Scientist: The target is a DUF4406 domain-containing protein from Bacillota: MKPYHNMLRIYISHPFSGDEKENRRRANNIAWALTMKYPDTLFINPLDAMRYAEYAALSYEQILEQCKCLLCACDAVYMAGAYQYSRGCTEERKTAITERIPVLTNGDELKHFIESHH
The starting binder is a 68-residue minibinder: SSEEEEMLNKIIEKLLKLLVYYMRNYGVTAEQKERLEDLILEIIEKTENGEDPFEAIDEFLEVIESIQ

Computed backbone of the complex, before any changes:
Amino acid sequence: MKPYHNMLRIYISHPFSGDEKENRRRANNIAWALTMKYPDTLFINPLDAMRYAEYAALSYEQILEQCKCLLCACDAVYMAGAYQYSRGCTEERKTAITERIPVLTNGDELKHFIESHH
Amino acid sequence: SSEEEEMLNKIIEKLLKLLVYYMRNYGVTAEQKERLEDLILEIIEKTENGEDPFEAIDEFLEVIESIQ
């Protein structure tokens, strides 16, 4: 029997506001490439996974609170895209720090984290 | 620019589709797969950092050509 309890779950924090369509494409490309490279790690892209919240007409603040909840269930957060200029990403990074969830800011940090936990 | 970055992200999407296509239809070795995956991640990172990704794009295409 092979439990899934040890599979790493890594939250992808990527900008959304501004050009939402292009931000979704960029975040999807990143999640796609990472999943191919690290097929035993579960990458969670909230822009895709929680898109229904947009259709349910949730406010920006409501969506961000759910994203923070999801982030807190992950083993680490990967800061992607132009995250330095995103208020949403900044809030997610702050939440991760407060909750002592590792923050990974580049591909080398991500690789090292995954390798040291597998 | 934002127009240039948008074009590069469309190129990245096409490279991802190309890699998947080759993995499904040709004999891609583990070494080739790993190199192609690393190159895509490098292209993404350079695009995000405003660095020139075209040498890595050229190398990606060269690896693809060598599969045949």
């Amino acid at each position: 029997m092979k439990p899934y309890h040890n599979m790493l779950r890594i939250y992808i924090s990527h900008p959304f506001s501004g050009d939402e369509k292009e931000n979704r494409r960029r975040a999807n490309n990143i999640a796609w490439a990472l999943t191919m490279k690290y097929p035993d790690t579960l990458f969670i892209n909230p822009l895709d996974a929680m898109r229904y919240a947009e259709y349910a007409a949730l406010s920006y603040e409501q969506i961000l609170e759910q994203c923070k909840c999801l982030l807190c269930a992950c083993d680490a957060v990967y800061m992607a895209g132009a995250y330095q200029y995103s208020r949403g990403c900044t809030e997610e990074r702050k939440t991760a720090i407060t909750e002592r969830i590792p923050v990974l800011t580049n591909g080398d940090e991500l690789k090292h984290f995954i390798e040291s936990h597998h | 620019s934002s127009e240039e970055e948008e074009m590069l992200n469309k190129i990245i999407e096409k490279l991802l589709k190309l890699l998947v296509y080759y993995m499904r239809n040709y004999g891609v070795t583990a070494e080739q797969k790993e190199r192609l995956e690393d190159l895509i991640l490098e292209i993404i990172e350079k695009t995000e950092n405003g660095e020139d990704p075209f040498e890595a794009i050229d190398e990606f295409l060269e690896v693809i050509e060598s599969i045949q």
Where does the binder sit, and how do we know?

Colleague: It lays two helices against a mostly helical face of the target: E22, R25, R26, N29, I30, W32, A33, L34, M36 and K37, plus D19, P39 and G81 in loops. One end is rich in charge, while W32, L34 and M36 offer greasy surface. Every structure and outcome we discuss comes from a prediction model; nothing has been measured in an assay.

Scientist: Step 1 pairs the mutations E37R and E48L, both in helix 2. E37 lies on the target's M36 and K37, and E48 hydrogen-bonds to the backbone of the target's G81. If this variant were made, would it lose grip on the target?

Colleague: Yes, its predicted grip would loosen, by a wide margin, so the start remains the best design so far. The model settles on no pose it trusts, so there are no new contacts to read. One likely factor is charge: R37 would bring a positive group towards the target's positive K37.

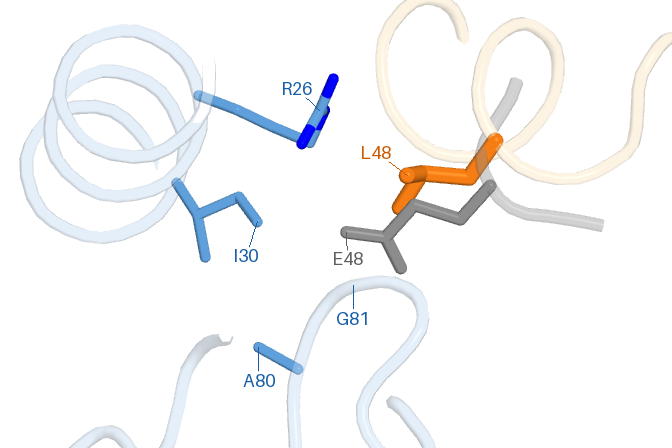
E48L near the target's R26, I30, A80 and G81, with the old side chain gray, the new one orange and the target's residues blue. The close-ups each come from a single predicted structure, whose polar contacts are dashed; the text follows the consensus of the predictions, so the two can differ.

Scientist: Step 2 combines E6L in helix 1 with E37I and L41T in helix 2. E6 rests on the target's E22, with D19 also close, so like charges meet. E37 touches the target's M36 and K37, and L41 covers A33, L34 and K37. I'm curious whether this leaves the target bound more firmly than the best design so far does.

Colleague: No, less firmly, by prediction; the start stands. L6 and I37 keep their neighbours, but T41 only grazes the target's K37. Threonine is smaller and more polar than leucine, which probably costs greasy contact there, though the three mutations can't be separated.

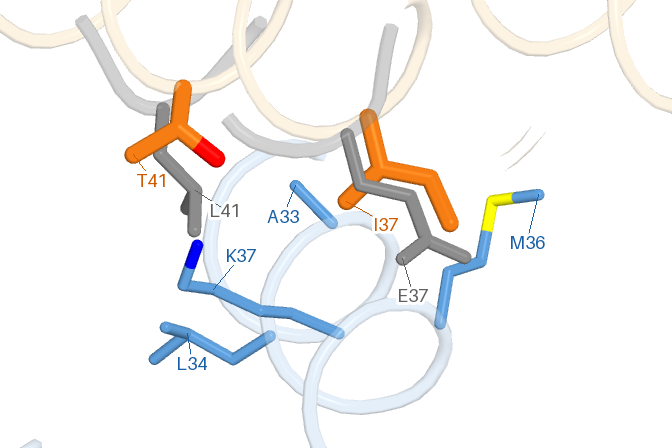
E37I and L41T beside the target's A33, L34, M36 and K37.

Scientist: Step 3 is E13F with L41I. E13, in helix 1, forms a salt bridge with the target's R25, and L41 is the same leucine as before. Is the interaction with the target likely to be reinforced?

Colleague: No, it's predicted to be undermined, and the start is kept. F13 turns to the target's W32, while I41 keeps only K37 of its three neighbours. The likeliest cost at 13 is charge: phenylalanine can't pair with R25.

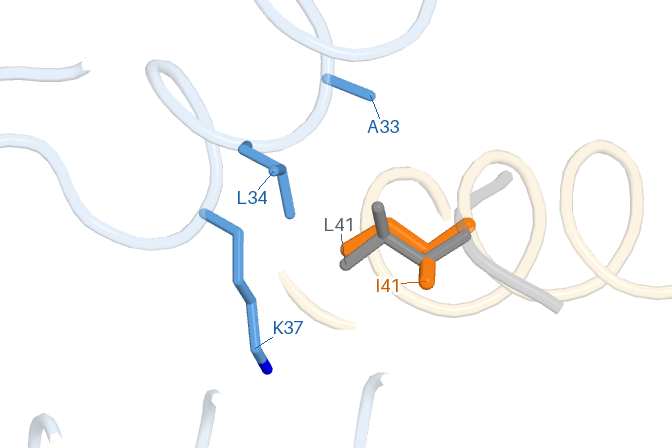
L41I beside the target's A33, L34 and K37.

Scientist: Step 4 joins E6P and L41F. E6 still sits by the target's D19 and E22, and L41 on A33, L34 and K37. Would this variant lose grip?

Colleague: Yes, the model expects a much looser grip, so the start carries on. Yet P6 still touches E22, and F41 covers the same three residues as the leucine did. The binder's K33 even gains a hydrogen bond to the backbone of the target's M36, while E48 loses its bond to G81. Those contacts don't explain so large a drop.

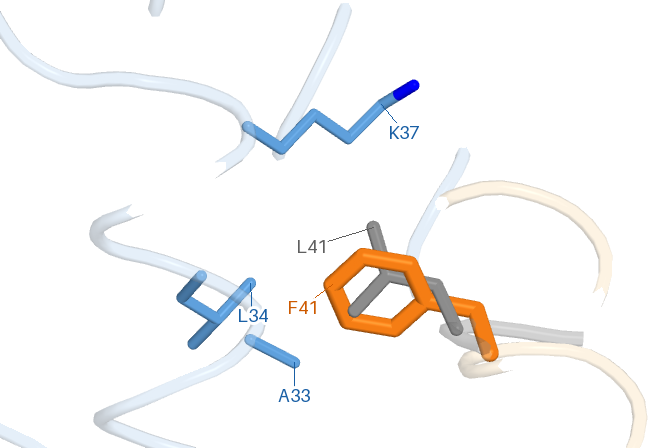
L41F beside the target's A33, L34 and K37.

Scientist: Step 5 is E13W plus E45L. E13 pairs with the target's R25; E45, in helix 2, just brushes N106 and G107. Does this hold the target more firmly than the best design so far?

Colleague: No, far less firmly, by prediction, and the start stays in place. No reliable pose emerges, so the new contacts are unknown. As with phenylalanine, a bulky neutral tryptophan can't replace the charge pairing with R25, which may be part of the trouble.

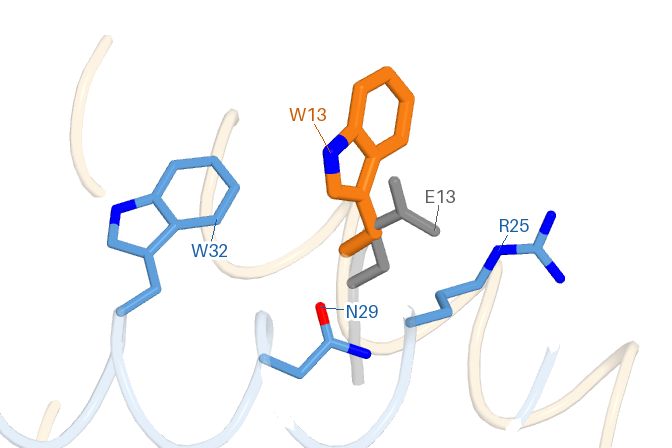
E13W near the target's R25, N29 and W32.

Scientist: Step 6 is E6N and L16N, both in helix 1. E6 faces the target's acidic D19 and E22, and L16 packs against N29, W32 and A33. Is the interaction likely to be reinforced?

Colleague: Yes, likely reinforced, according to the model, and this becomes the best design so far. N6 touches E22 and hydrogen-bonds to R26. N16's side chain bonds to the backbone of N29 and still reaches W32 and M36. E5 loses its salt bridge with R26, so the gain isn't free. Removing a negative charge beside D19 and E22 probably helps, but neither mutation is tested alone.

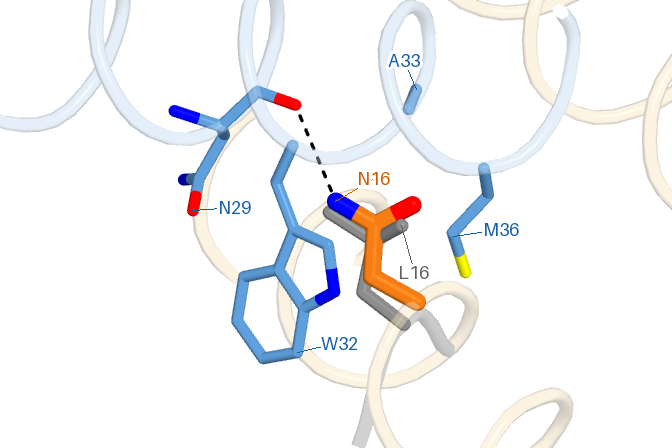
L16N near the target's N29, W32, A33 and M36.

Scientist: Step 7 builds on that with V20I and L41F. V20, in helix 1, packs on the target's W32; L41 covers A33, L34 and K37. Would this variant lose grip?

Colleague: Yes, its predicted grip would loosen greatly, so the step 6 design is kept. The model finds no pose it can stand behind. Both new side chains are as greasy as the old ones but differently shaped, so fit may matter more than greasiness. That's a guess, since no contacts are available to check it.

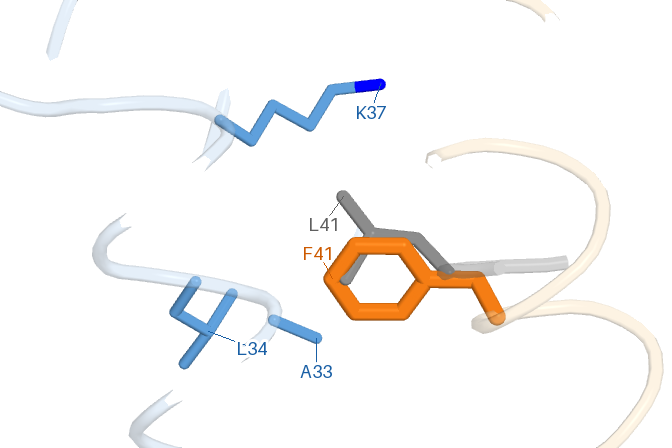
L41F beside the target's A33, L34 and K37.

Scientist: Step 8 is E13N with L19T, both in helix 1. E13 pairs with the target's R25 and also touches N29; L19 packs on M36. Does the target end up bound more firmly?

Colleague: No, much less firmly in the prediction, and the step 6 design stays. N13 hydrogen-bonds to N29, and T19 still meets M36. The binder's E34 even picks up a salt bridge with K37. What's missing is the charge pairing with R25, which neutral asparagine can't supply. That may matter, as may threonine's smaller greasy surface.

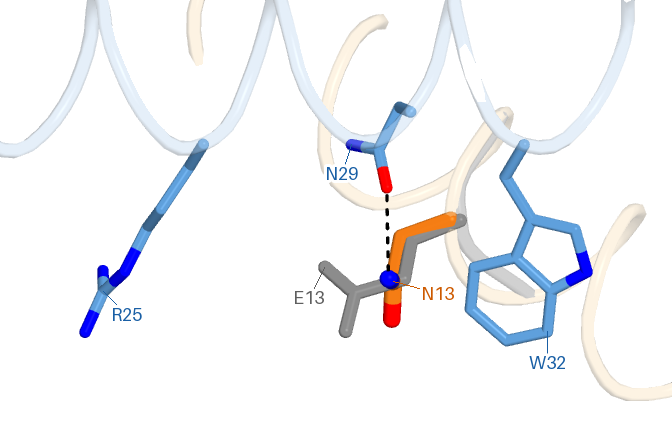
E13N near the target's R25, N29 and W32.

Scientist: Step 9 changes the far part of helix 2, with E45A and E48R. E45 only brushes the target's N106 and G107, while E48 bonds to the backbone of G81 and packs on it. Is the interaction likely to be reinforced?

Colleague: No, it's predicted to be badly undermined, so nothing is carried forward. The binder shifts in its pose, neither A45 nor R48 holds a lasting contact with the target, and L41 comes off L34. Losing E48's hold on G81 may contribute, but the shift blurs cause and effect.

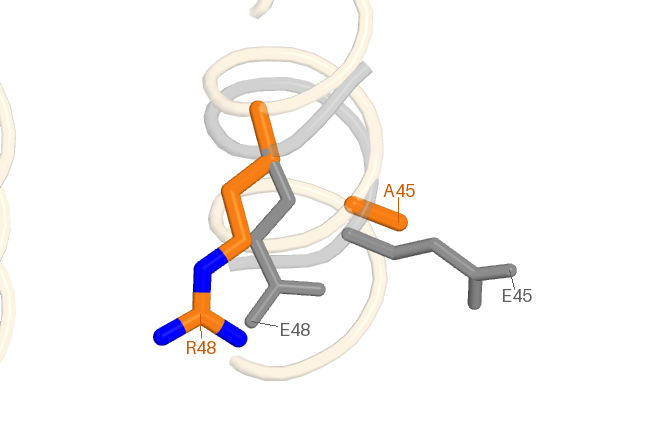
E48R and E45A, with the old binder laid onto the new pose and no target residue close enough to be drawn.

Scientist: Step 10 changes three helix 1 residues: N9S, E13Q and K17E. N9 hydrogen-bonds to the target's N29 and packs on R26, E13 pairs with R25 and touches N29, and K17 lies on W32. Would the variant lose grip?

Colleague: Yes, the model expects a looser grip, and the step 6 design stands. S9 bonds to E22 through its side chain and to N29 through its backbone. Q13 keeps a hydrogen bond to R25, and E17 stays on W32. Glutamine has glutamate's reach without its charge, so a weaker hold on R25 is a fair inference.

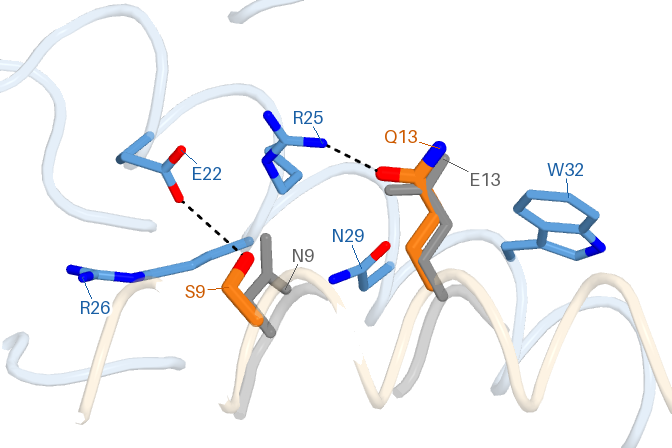
N9S and E13Q near the target's E22, R25, R26, N29 and W32.

Scientist: Step 11 is E13R, L41M and E48D. E13 still pairs with the target's R25, L41 covers A33, L34 and K37, and E48 holds G81. Is this bound more firmly than the best design so far?

Colleague: No, far less firmly, by prediction; the step 6 design is retained. D48 keeps both its contacts with G81, and M41 loses only A33. R13 touches N29, but it puts a positive charge near the positive R25, where repulsion is the likely penalty.

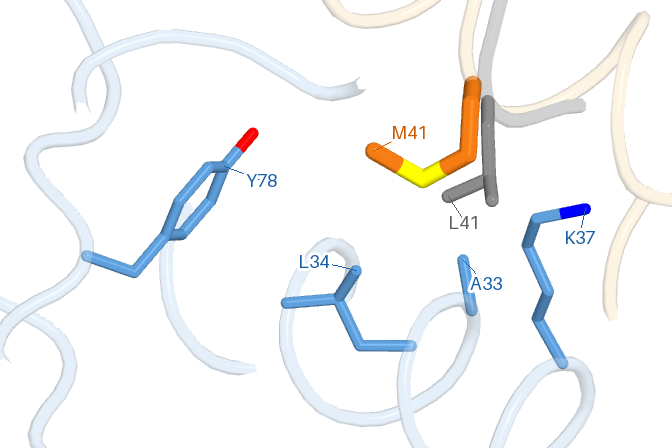
L41M near the target's A33, L34, K37 and Y78.

Scientist: Step 12 is N6K, N9T and E37V. N6 touches the target's E22 and bonds to R26, N9 bonds to N29 and packs on R26, and E37 packs on K37. Is the interaction likely to be reinforced?

Colleague: Yes, the prediction is a firmer hold, and this is now the best design so far. K6 forms a salt bridge with D19. T9 hydrogen-bonds to E22 and R26, packs around them and R25, and bonds to N29 through its backbone. V37 spans M36 and K37. E5 regains its salt bridge with R26, K33 bonds to the backbone of M36, and E48 loses its bond to G81. A positive charge suits the acidic spot by D19 and E22, though the three mutations share the credit.

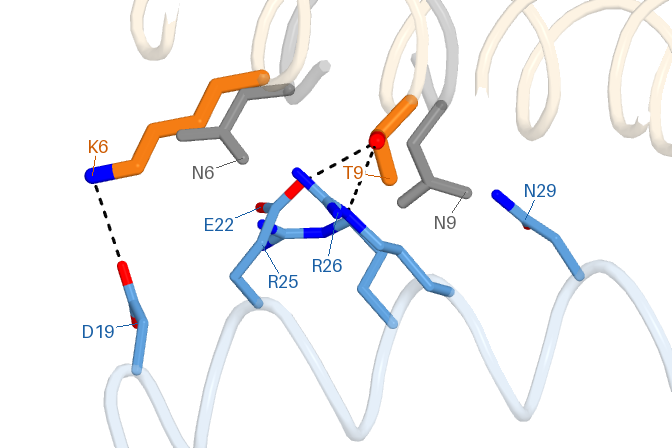
N9T and N6K near the target's D19, E22, R25, R26 and N29.

Scientist: Step 13 is E13S, K33M and I40K. E13 pairs with the target's R25, K33 bonds to the backbone of M36, and I40 just grazes A33 and M36. Would this variant lose grip?

Colleague: Yes, its predicted grip would loosen a great deal, so the step 12 design is kept. The model offers no pose worth reading. Serine is short and neutral, so it would leave R25 without its partner, one plausible cause among three.

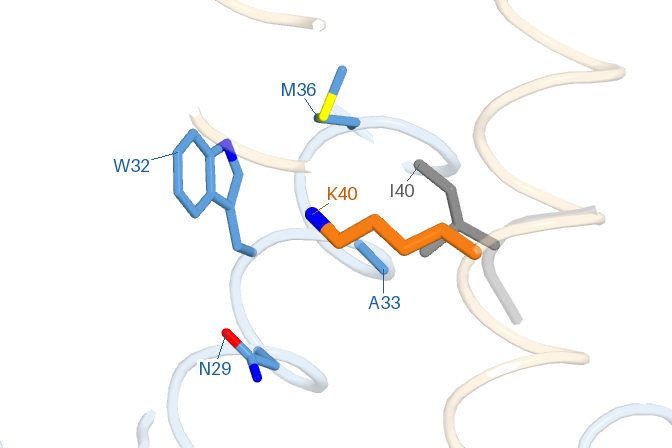
I40K near the target's N29, W32, A33 and M36.

Scientist: Step 14 is K6H, N16T and V37E. K6 pairs with the target's D19, N16 bonds to the backbone of N29 and packs on W32 and M36, and V37 lies on M36 and K37. Does this bind more firmly?

Colleague: No, much less firmly, the model suggests, and the step 12 design remains. Again there's no dependable pose, so the contacts can't say why. Histidine carries less positive charge than lysine at neutral pH, which may weaken the pairing with D19.

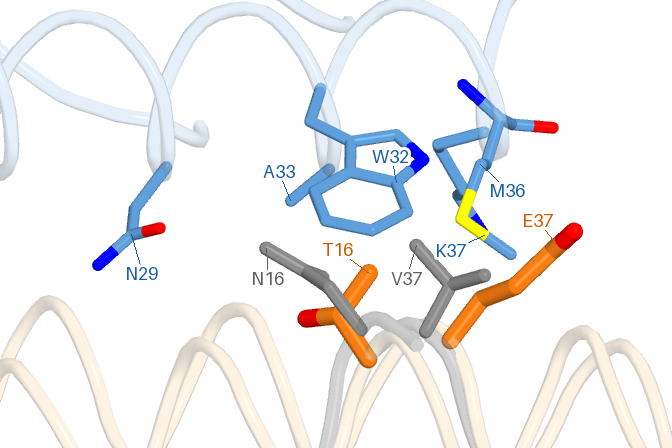
N16T and V37E near the target's N29, W32, A33, M36 and K37.

Scientist: Step 15 is E5D, L19M and K33M. E5 forms a salt bridge with the target's R26, L19 packs on M36, and K33 bonds to the backbone of M36. Is the interaction likely to be reinforced?

Colleague: No, it's predicted to be strongly undermined, so the step 12 design holds its place. D5 hardly reaches R26, M19 stays on M36, and M33 has no stable contact. T9 also loses E22, and N16 its bond to N29. Aspartate is shorter than glutamate, which probably explains the weak reach to R26, but not the whole drop.

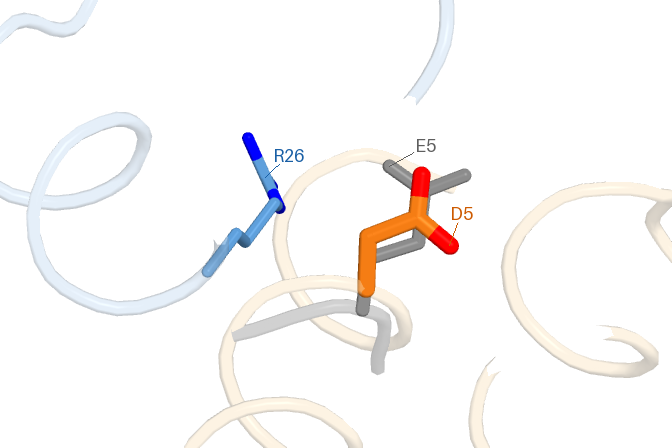
E5D near the target's R26.

Scientist: Step 16 is E5Q, T9S and K17E. E5 pairs with the target's R26, T9 bonds to E22, R26 and N29, and K17 lies on W32. Would this variant lose grip?

Colleague: No, its predicted grip stays about the same, so the step 12 design isn't replaced. Q5 only skims E22 and R26, and S9 keeps E22 and N29 but loses R26. E17 still covers W32. New contacts from K10 to R25 and from I44 to N29 may offset the losses.

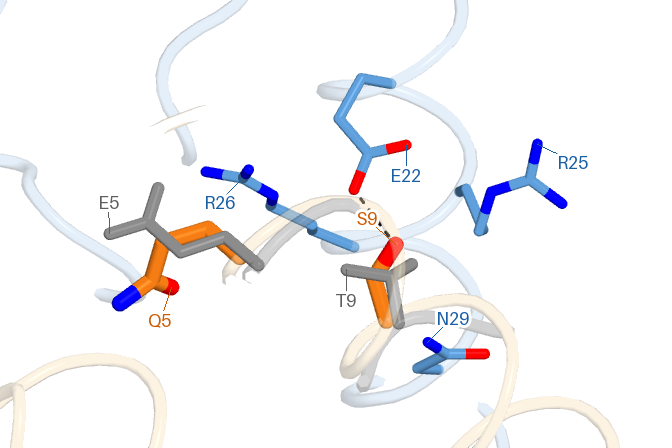
T9S and E5Q near the target's E22, R25, R26 and N29.

Scientist: So which design comes out on top?

Colleague: The step 12 design, which differs from the start by E6K, N9T, L16N and E37V and is predicted to bind better: SSEEEKMLTKIIEKLNKLLVYYMRNYGVTAEQKERLVDLILEIIEKTENGEDPFEAIDEFLEVIESIQ

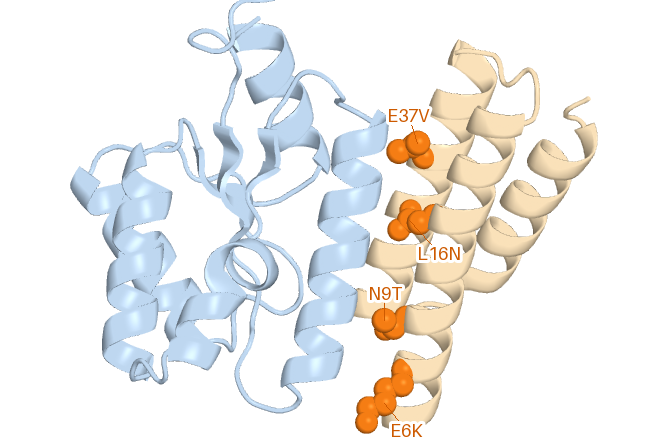
The whole final complex, target pale blue and binder pale orange, with the side chains that differ from the start as orange spheres.

Scientist: What does this target want from a binder?

Colleague: At position 13, the predictions favor glutamate, facing the target's R25. All six replacements fare worse, whether aromatic, small, neutral or positive, though always alongside other mutations. Position 6 looks best with lysine by D19 and E22; asparagine also appears in an improved design, while leucine, proline and histidine appear only in weaker ones.

At 9, a small polar residue seems to suit E22 and N29: threonine is in the best design, and serine in one that matches it. At 16, asparagine reaches the backbone of N29, and the one variant with threonine there does badly.

On the greasy side, keep leucine at 41, where threonine, isoleucine, phenylalanine and methionine all come with losses. Leucine at 19 and valine at 20 also look worth keeping, on thinner evidence. Valine at 37 fits M36 and K37, while arginine there is a poor bet. At 48, glutamate is the safe choice near G81, even though its hydrogen bond is absent from the best design.

Some positions are looser. K17E keeps its contact with W32, and E5Q appears without a net loss, so the salt bridge to R26 may be helpful rather than essential. K33M turns up only in much weaker variants, so lysine is the cautious choice there. Because every step mixes mutations, these are leanings, best checked one mutation at a time.